Mutating a nanobody against a Streptomyces peptidase inhibitor

The target was a Streptomyces protein of peptidase inhibitor family I36.

Target sequence: MRTRSRVAPFALAAVVLGSGLGWATTAAADPGSAAPAVALSCYGSAKSYTTDSVGFWPTGSGFAYTTSNCADINVKPTTTRRVRVCWKTSGTCNAYRNAPAGQWTVAASDVLDGSGYWLDFEGSGVSRGQVAA

Starting nanobody, numbered sequentially along the chain: EVQVVESGGGLVQPGGSLRLSCAASGFTPSDRILLMAWYRQAPGNQHERVAIIDSAGKTSYPDSVKGRFTISRDNAKNTGYLQMNSLKSEDTAVYYCARFVLSYVDDRRYAYWGQGTQVTVSS

The two are predicted to dock like this:
């Protein structure tokens, strides 16, 4: 099994607290390096999805957006479904791919960070699961 | 105001054909059509998608209708179609056209549904 994720390097945010809190002439606390941002693996950044009754996620009028946590759009449904990715910018969709229940499937590979998309699950009925993108 | 109106439904015998139309109006030049689809719903059931076409013309059909149903569109007339051949009693349903649109004004997806047209396949 080949897992591909693009973990963006988190900028080290360091918080340095120097000596001296607000008394007399002591030095103020140093602003240090900001605390490291929470580093997330692609699958560790997954969030739950639930489609609408016609098989689209996000529901309503919104889009999902890819992040630097993942190189791909990955989907793990609770029941086996076919899924594709539809792109906000082009209004086109890729091919449906079989997404076996309980397994991560690459629904779109090598995507640009910040890309707007939605998922289209083939067939009828609500799909539930996890998405990492 | 966007309007979507289906027509072409009716009563037909098994093995017959019907062509449904989906006329749309009221889109602005800044609206981008993302997808057009046909759904059907029989009483007591969820909506079932029977055809979908994207902005590049790529189509998809469930196995229940593949080879019998064909979605198409005429962009100049802002009209979509569903050709239904070899109709079966299980195709009896209300058929709805849906237009899925990106609005450039507020950068959101919208779904516009028609009122439905009844298709009845009965001997």

All structures and binding outcomes here were predicted by computer rather than measured.

The first design changed the nanobody's serine 60 to asparagine, leucine 102 to phenylalanine and arginine 108 to lysine. On the target, Ser60 had touched Tyr96 and hydrogen-bonded to Glu122, Leu102 had touched Phe63, and Arg108 had hydrogen-bonded to Ser61. It was predicted to bind better, and all three mutations were kept. Asn60 added packing against target Glu122 and Phe102 reached target Lys88, while Lys108 touched Ser61 without bonding. Binder His47 also gained a backbone hydrogen bond to target Ser124. Broader contact probably outweighed the lost bond.

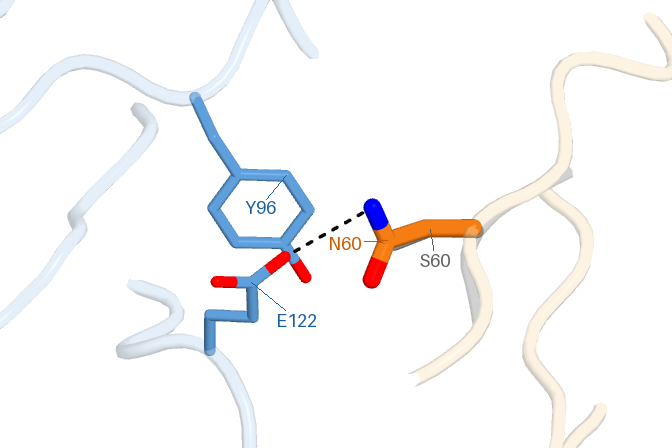
Serine 60 (gray) to asparagine (orange), beside target Tyr96 and Glu122 (blue). Only one of the repeated predictions is pictured each time, with dashes for its possible hydrogen bonds; the description keeps to bonds found in a majority of the models.

Next came arginine 32 to threonine, leucine 34 to tyrosine and lysine 108 to threonine. Arg32 had bonded to the target backbone at Thr89 and Ser90, Leu34 had touched target Gly91 and Trp118, and Lys108 had touched target Ser61. Predicted binding was about the same, so the best design so far stood. Thr32 lost contact and Thr108 kept it, while Tyr34 added target Phe63 and a bond to the Lys88 backbone. Gain and loss may have cancelled.

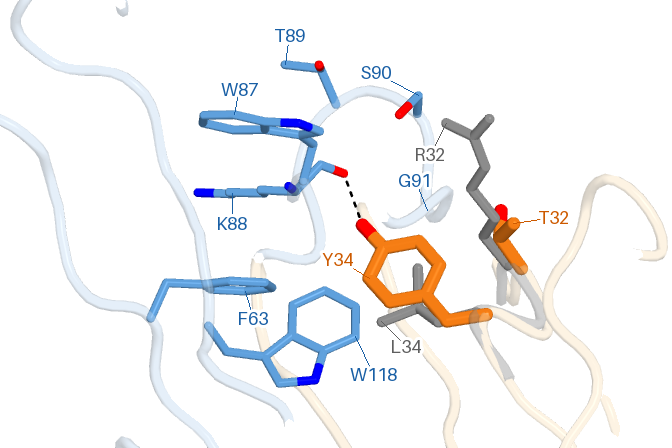
Leucine 34 to tyrosine and arginine 32 to threonine, with target Phe63, Lys88, Thr89 and Trp118.

The third design combined leucine 35 to tyrosine, aspartate 54 to asparagine and phenylalanine 102 to proline. On the target, Leu35 had rested against Phe56 and Trp118, Asp54 had bonded to the Cys93 backbone, and Phe102 had covered Phe63 and Lys88. It was predicted to bind far worse. No reliable binding arrangement emerged, so crowding by tyrosine or loop distortion by proline could only be guessed at.

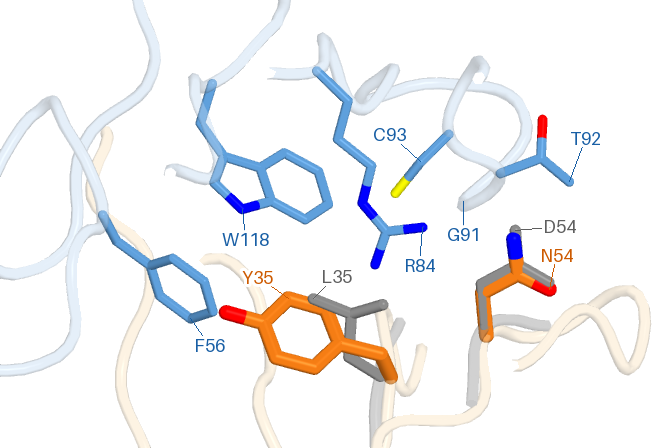
Leucine 35 to tyrosine and aspartate 54 to asparagine, laid onto the earlier pose near target Phe56, Cys93 and Trp118.

Then came alanine 56 to valine, phenylalanine 100 to glutamate and phenylalanine 102 to leucine. Binder Ala56 had grazed target Thr92, Phe100 had met target Phe56, and Phe102 had met target Phe63 and Lys88. Predicted binding was much worse. Val56 packed against Thr92, but Leu102 lost Lys88, and Glu100 put a charge against the target's Phe56 ring, probably a costly place for it.

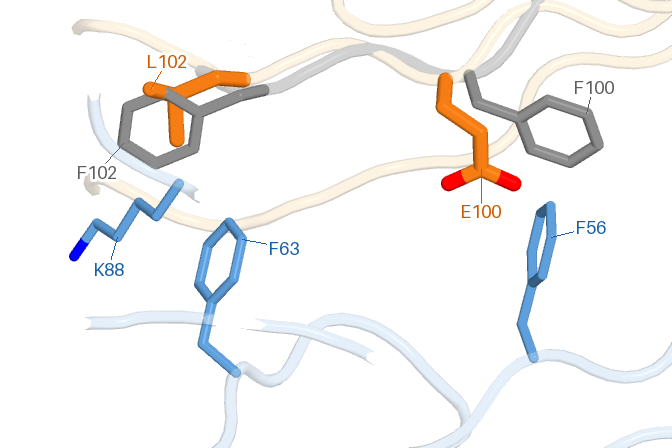
Phenylalanine 102 to leucine and phenylalanine 100 to glutamate, with target Phe56, Phe63 and Lys88.

The fifth design changed asparagine 60 to aspartate and lysine 108 to arginine. Asn60 had touched target Tyr96 and bonded to Glu122, and Lys108 had lain against target Ser61. It was predicted to bind worse. Arg108 regained its hydrogen bond, but Asp60 lost the bond to target Glu122 and set a negative charge beside it, making repulsion the likely cause.

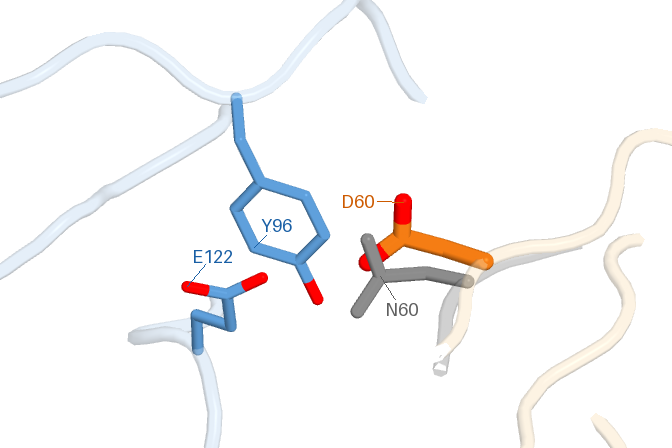
Asparagine 60 to aspartate, with target Tyr96 and Glu122.

Aspartate 54 to asparagine was then paired with arginine 109 to lysine. Asp54 had bonded to target Cys93. Arg109 had bonded to the target backbone at Pro58, Ser61 and Gly62 and lain against Ser61, Phe63 and Trp118. The pair was predicted to bind far worse, and the nanobody could not be placed with confidence. Lysine keeps the charge but lacks arginine's flat, branched hydrogen-bonding group, although either mutation could have been responsible.

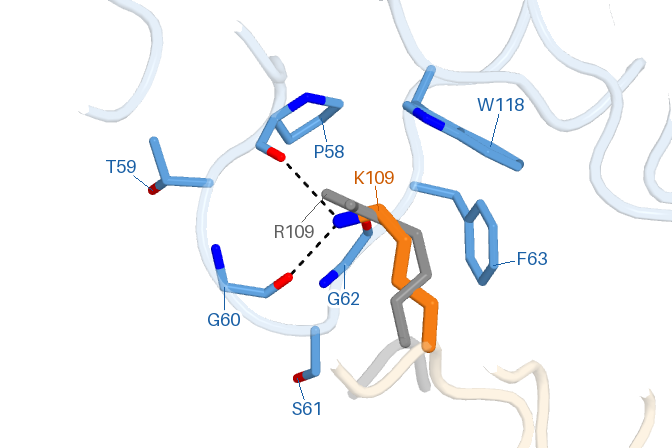
Arginine 109 to lysine, with target Pro58, Ser61, Gly62, Phe63 and Trp118.

The seventh design carried arginine 32 to leucine, asparagine 60 to threonine and phenylalanine 100 to methionine. On the target, Arg32 had bonded to Thr89 and Ser90, Asn60 had engaged Tyr96 and Glu122, and Phe100 had touched Phe56. Binding was predicted to be worse. Met100 additionally reached target Trp118, but Leu32 made no lasting contact and Thr60 kept only Tyr96, suggesting that the lost hydrogen bonds mattered more.

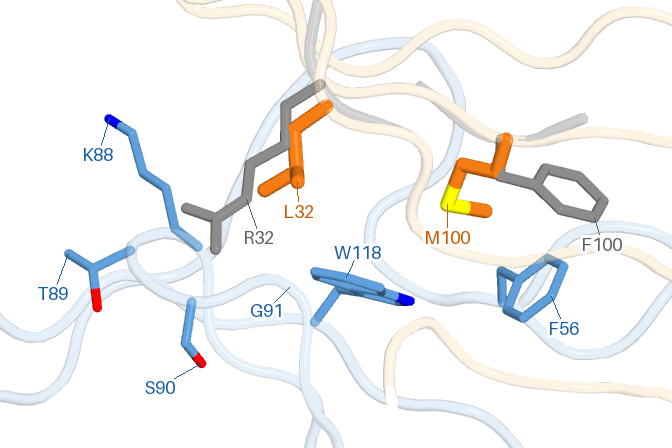
Arginine 32 to leucine and phenylalanine 100 to methionine, with target Phe56, Thr89, Ser90 and Trp118.

Aspartate 31 to tyrosine and serine 55 to alanine followed. Asp31 had no regular partner, and Ser55 had bonded to the backbone of target Gly91. This design was predicted to bind better and became the best design so far. Ala55 packed against Gly91 and bonded to it backbone to backbone, perhaps a closer fit. Tyr31 made no steady contact, so any contribution from it was unexplained.

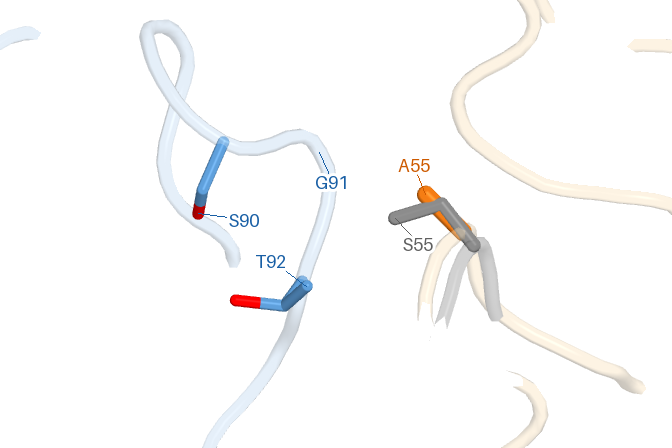
Serine 55 to alanine, with target Ser90, Gly91 and Thr92.

The ninth design changed tyrosine 61 to arginine, aspartate 107 to tyrosine and arginine 109 to valine. Binder Tyr61 had no lasting contact, Asp107 had formed a salt bridge with target Lys88, and Arg109 had held the target loop from Pro58 to Phe63. It was predicted to bind much worse. No dependable complex emerged, though neither that salt bridge nor arginine's side-chain bonds could have survived, which plausibly contributed.

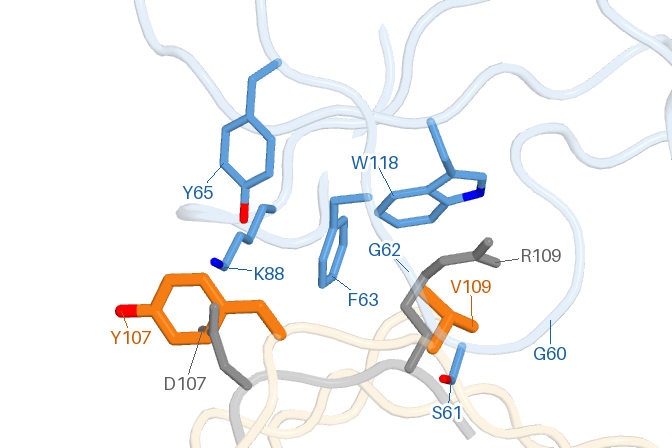
Arginine 109 to valine and aspartate 107 to tyrosine, laid onto the earlier pose near target Gly62, Phe63 and Lys88.

Next were leucine 35 to serine, aspartate 54 to serine and phenylalanine 100 to tryptophan. On the target, Leu35 had touched Phe56 and Trp118, Asp54 had engaged Thr92 and Cys93, and Phe100 had touched Phe56. Predicted binding was far worse. Trp100 kept its partner, but both serines lost theirs, and binder Arg49 and Ala55 lost hydrogen bonds. The shorter side chains may have loosened the wider interface.

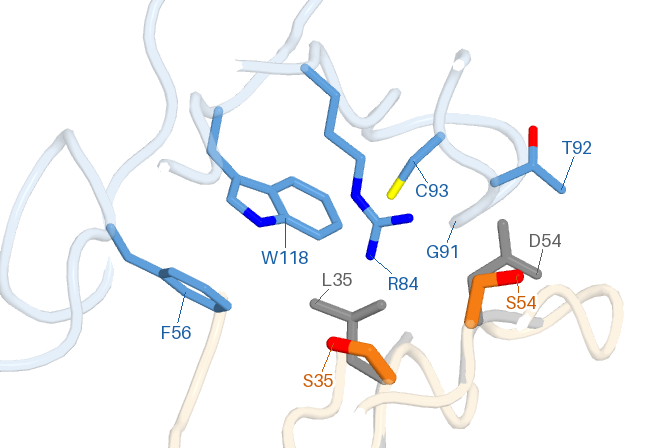
Leucine 35 to serine and aspartate 54 to serine, with target Phe56, Thr92, Cys93 and Trp118.

The eleventh design combined alanine 55 to serine, phenylalanine 102 to glutamine and arginine 109 to asparagine. Ala55 had met target Gly91, Phe102 had covered target Phe63 and Lys88, and Arg109 had held the loop around target Gly62. It was predicted to bind far worse. Its placement was uncertain, but replacing two partners of target Phe63 with smaller amides may have stripped that patch of packing.

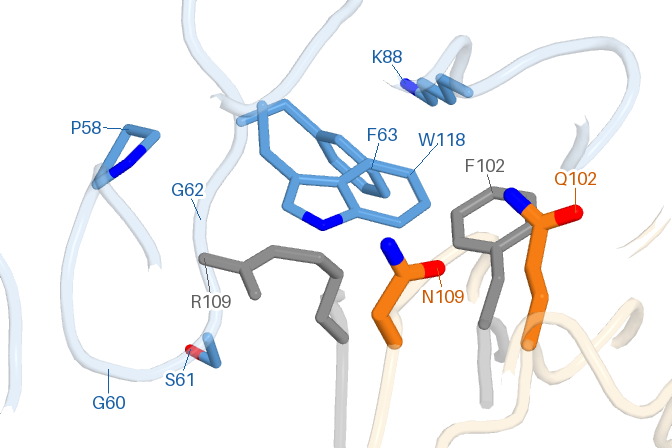
Arginine 109 to asparagine and phenylalanine 102 to glutamine, laid onto the earlier pose near target Gly62, Phe63 and Lys88.

Then came leucine 35 to isoleucine, aspartate 54 to asparagine and phenylalanine 100 to tyrosine. Leu35 had spanned target Phe56 and Trp118, Asp54 had engaged target Thr92 and Cys93, and Phe100 had met Phe56. Binding was predicted to be much worse. Tyr100 stayed against target Phe56, but Ile35 lost it, and Asn54 only brushed the target. Binder Arg49, Ala55 and Lys58 also lost bonds, suggesting that small changes in shape or charge had spread.

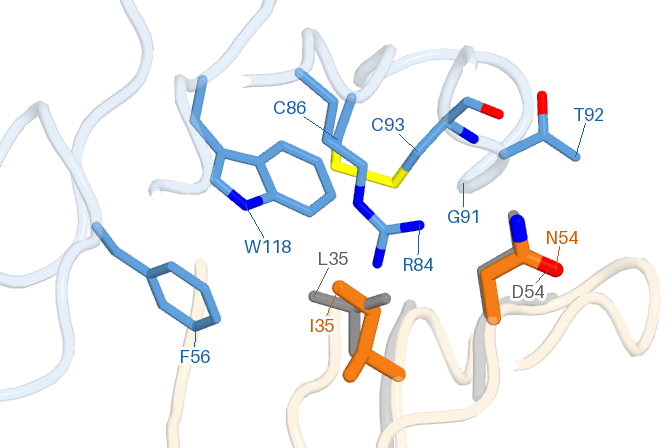
Leucine 35 to isoleucine and aspartate 54 to asparagine, with target Phe56, Thr92, Cys93 and Trp118.

The thirteenth design changed aspartate 54 to leucine and phenylalanine 102 to methionine. Asp54 had touched target Thr92 and bonded to Cys93, while Phe102 had covered target Phe63 and Lys88. It was predicted to bind far worse. Met102 kept both partners, but Leu54 touched Cys93 without bonding, binder Leu35 lost target Trp118, and binder Arg49 lost hydrogen bonds. Removing the aspartate seemed the likelier cause.

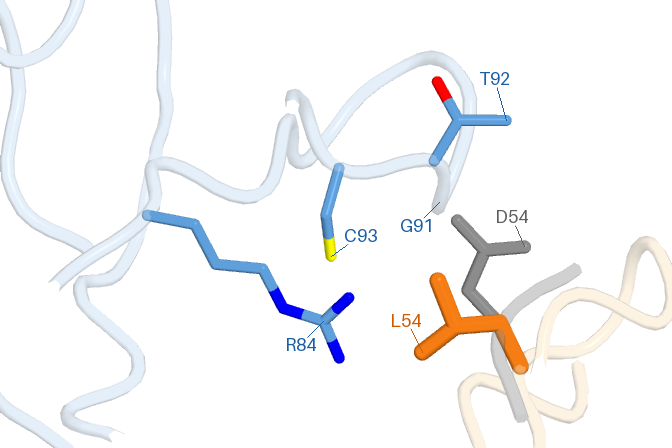
Aspartate 54 to leucine, with target Arg84, Gly91, Thr92 and Cys93.

Arginine 32 to tyrosine, leucine 34 to isoleucine and arginine 109 to histidine followed. On the target, Arg32 had engaged Thr89 and Ser90, Leu34 had touched Trp118, and Arg109 had spanned Trp118 and the Pro58 loop. Predicted binding was much worse. Ile34 added target Gly91, but Tyr32 lost contact, and His109 lost target Pro58 and Trp118, probably for lack of reach. Binder Arg49 also lost its bond to target Val54.

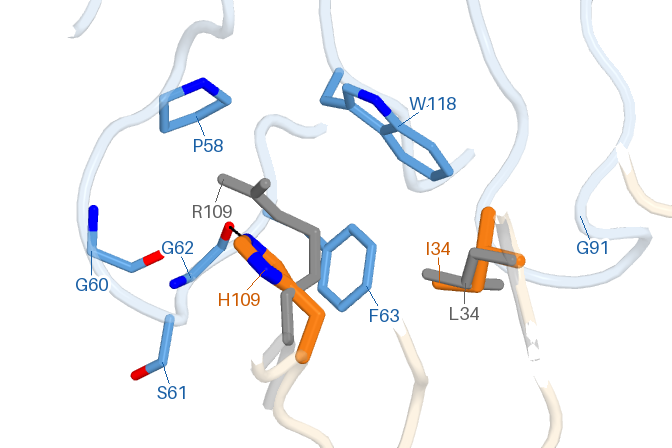
Arginine 109 to histidine and leucine 34 to isoleucine, with target Pro58, Gly62, Gly91 and Trp118.

The fifteenth design carried alanine 56 to glycine, phenylalanine 100 to tyrosine and tyrosine 110 to leucine. Binder Ala56 had rested on target Thr92 and Phe100 on target Phe56, while Tyr110 had no steady partner. It was predicted to bind better, and all three mutations were carried forward. Tyr100 kept Phe56, Gly56 grazed Thr92, and Leu110 brushed target Ser61, which binder Arg109 no longer packed against. These contacts did not explain the gain.

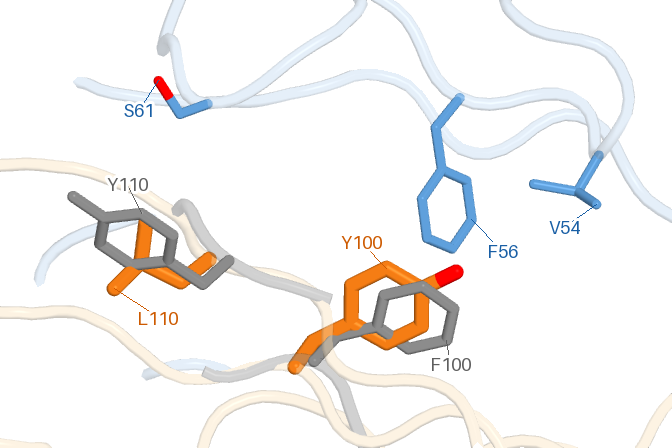
Phenylalanine 100 to tyrosine and tyrosine 110 to leucine, with target Val54, Phe56 and Ser61.

Next came isoleucine 33 to leucine, lysine 58 to valine and tyrosine 104 to glutamate. Of these, only Lys58 had made steady contact, bonding to the backbone of target Cys93. Predicted binding was essentially unchanged, and the mutations were not kept. None of the new residues held the target, so the lysine's bond appeared dispensable.

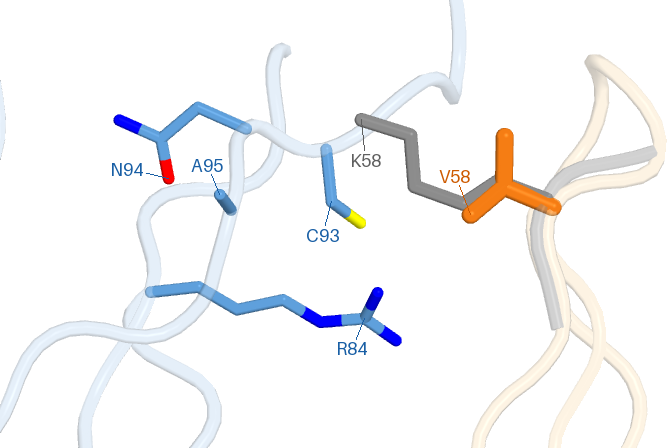
Lysine 58 to valine, with target Arg84, Cys93, Asn94 and Ala95.

The seventeenth design changed arginine 32 to isoleucine, leucine 35 to phenylalanine and phenylalanine 102 to leucine. On the target, Arg32 had bonded to the backbone at Lys88 and Thr89, Leu35 had touched Phe56 and Trp118, and Phe102 had covered Phe63 and Lys88. It was predicted to bind worse. Phe35 kept both partners, but Ile32 lost contact, Leu102 lost Lys88, and binder Arg49 lost its bond to target Val54. A weaker hold around target Lys88 may have contributed.

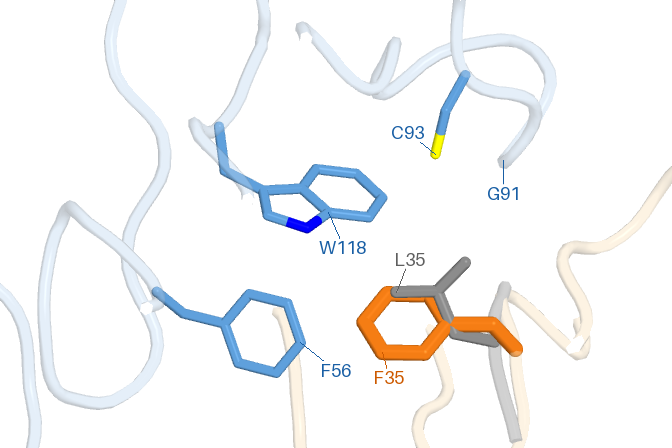
Leucine 35 to phenylalanine, with target Phe56, Gly91, Cys93 and Trp118.

The best design overall was therefore the fifteenth, predicted to bind far better than the starting nanobody, with a confidently modelled interface. Its mutations gave it Tyr31, Ala55, Gly56, Asn60, Tyr100, Phe102, Lys108 and Leu110.

Its sequence was: EVQVVESGGGLVQPGGSLRLSCAASGFTPSYRILLMAWYRQAPGNQHERVAIIDAGGKTNYPDSVKGRFTISRDNAKNTGYLQMNSLKSEDTAVYYCARYVFSYVDDKRLAYWGQGTQVTVSS

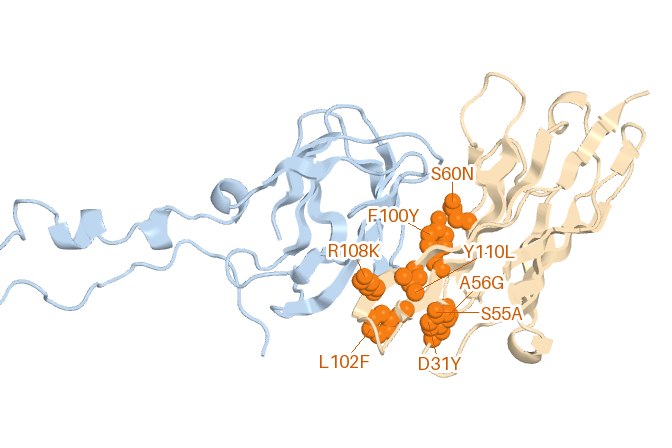
The whole final complex, with the target pale blue, the binder pale orange and side chains that differ from the start as orange spheres.

So what did this target want from a binder? Mutations always came in groups, so each lesson is an inference. The predictions favored hydrophobic packing over the target's aromatic residues: leucine at binder position 35 against Phe56 and Trp118, tyrosine or phenylalanine at 100 against Phe56, and phenylalanine at 102 across Phe63 and neighboring Lys88.

They also favored hydrogen bonds to the backbone of the target's loops, above all from binder Asp54 and Arg109. Every design replacing either was predicted to bind far worse. Alanine at 55 and asparagine at 60 appeared helpful, as did arginine at 32, although its loss was tolerated in the design containing Tyr34. The best design also kept salt bridges from binder Arg49 and Asp107 to target Asp120 and Lys88 respectively, and packing by binder Tyr39 and Trp113 against target Val54.

The predictions argued against a negative charge beside target Glu122 or Phe56, and against assuming that a similar side chain could stand in for binder Leu35, Asp54 or Arg109.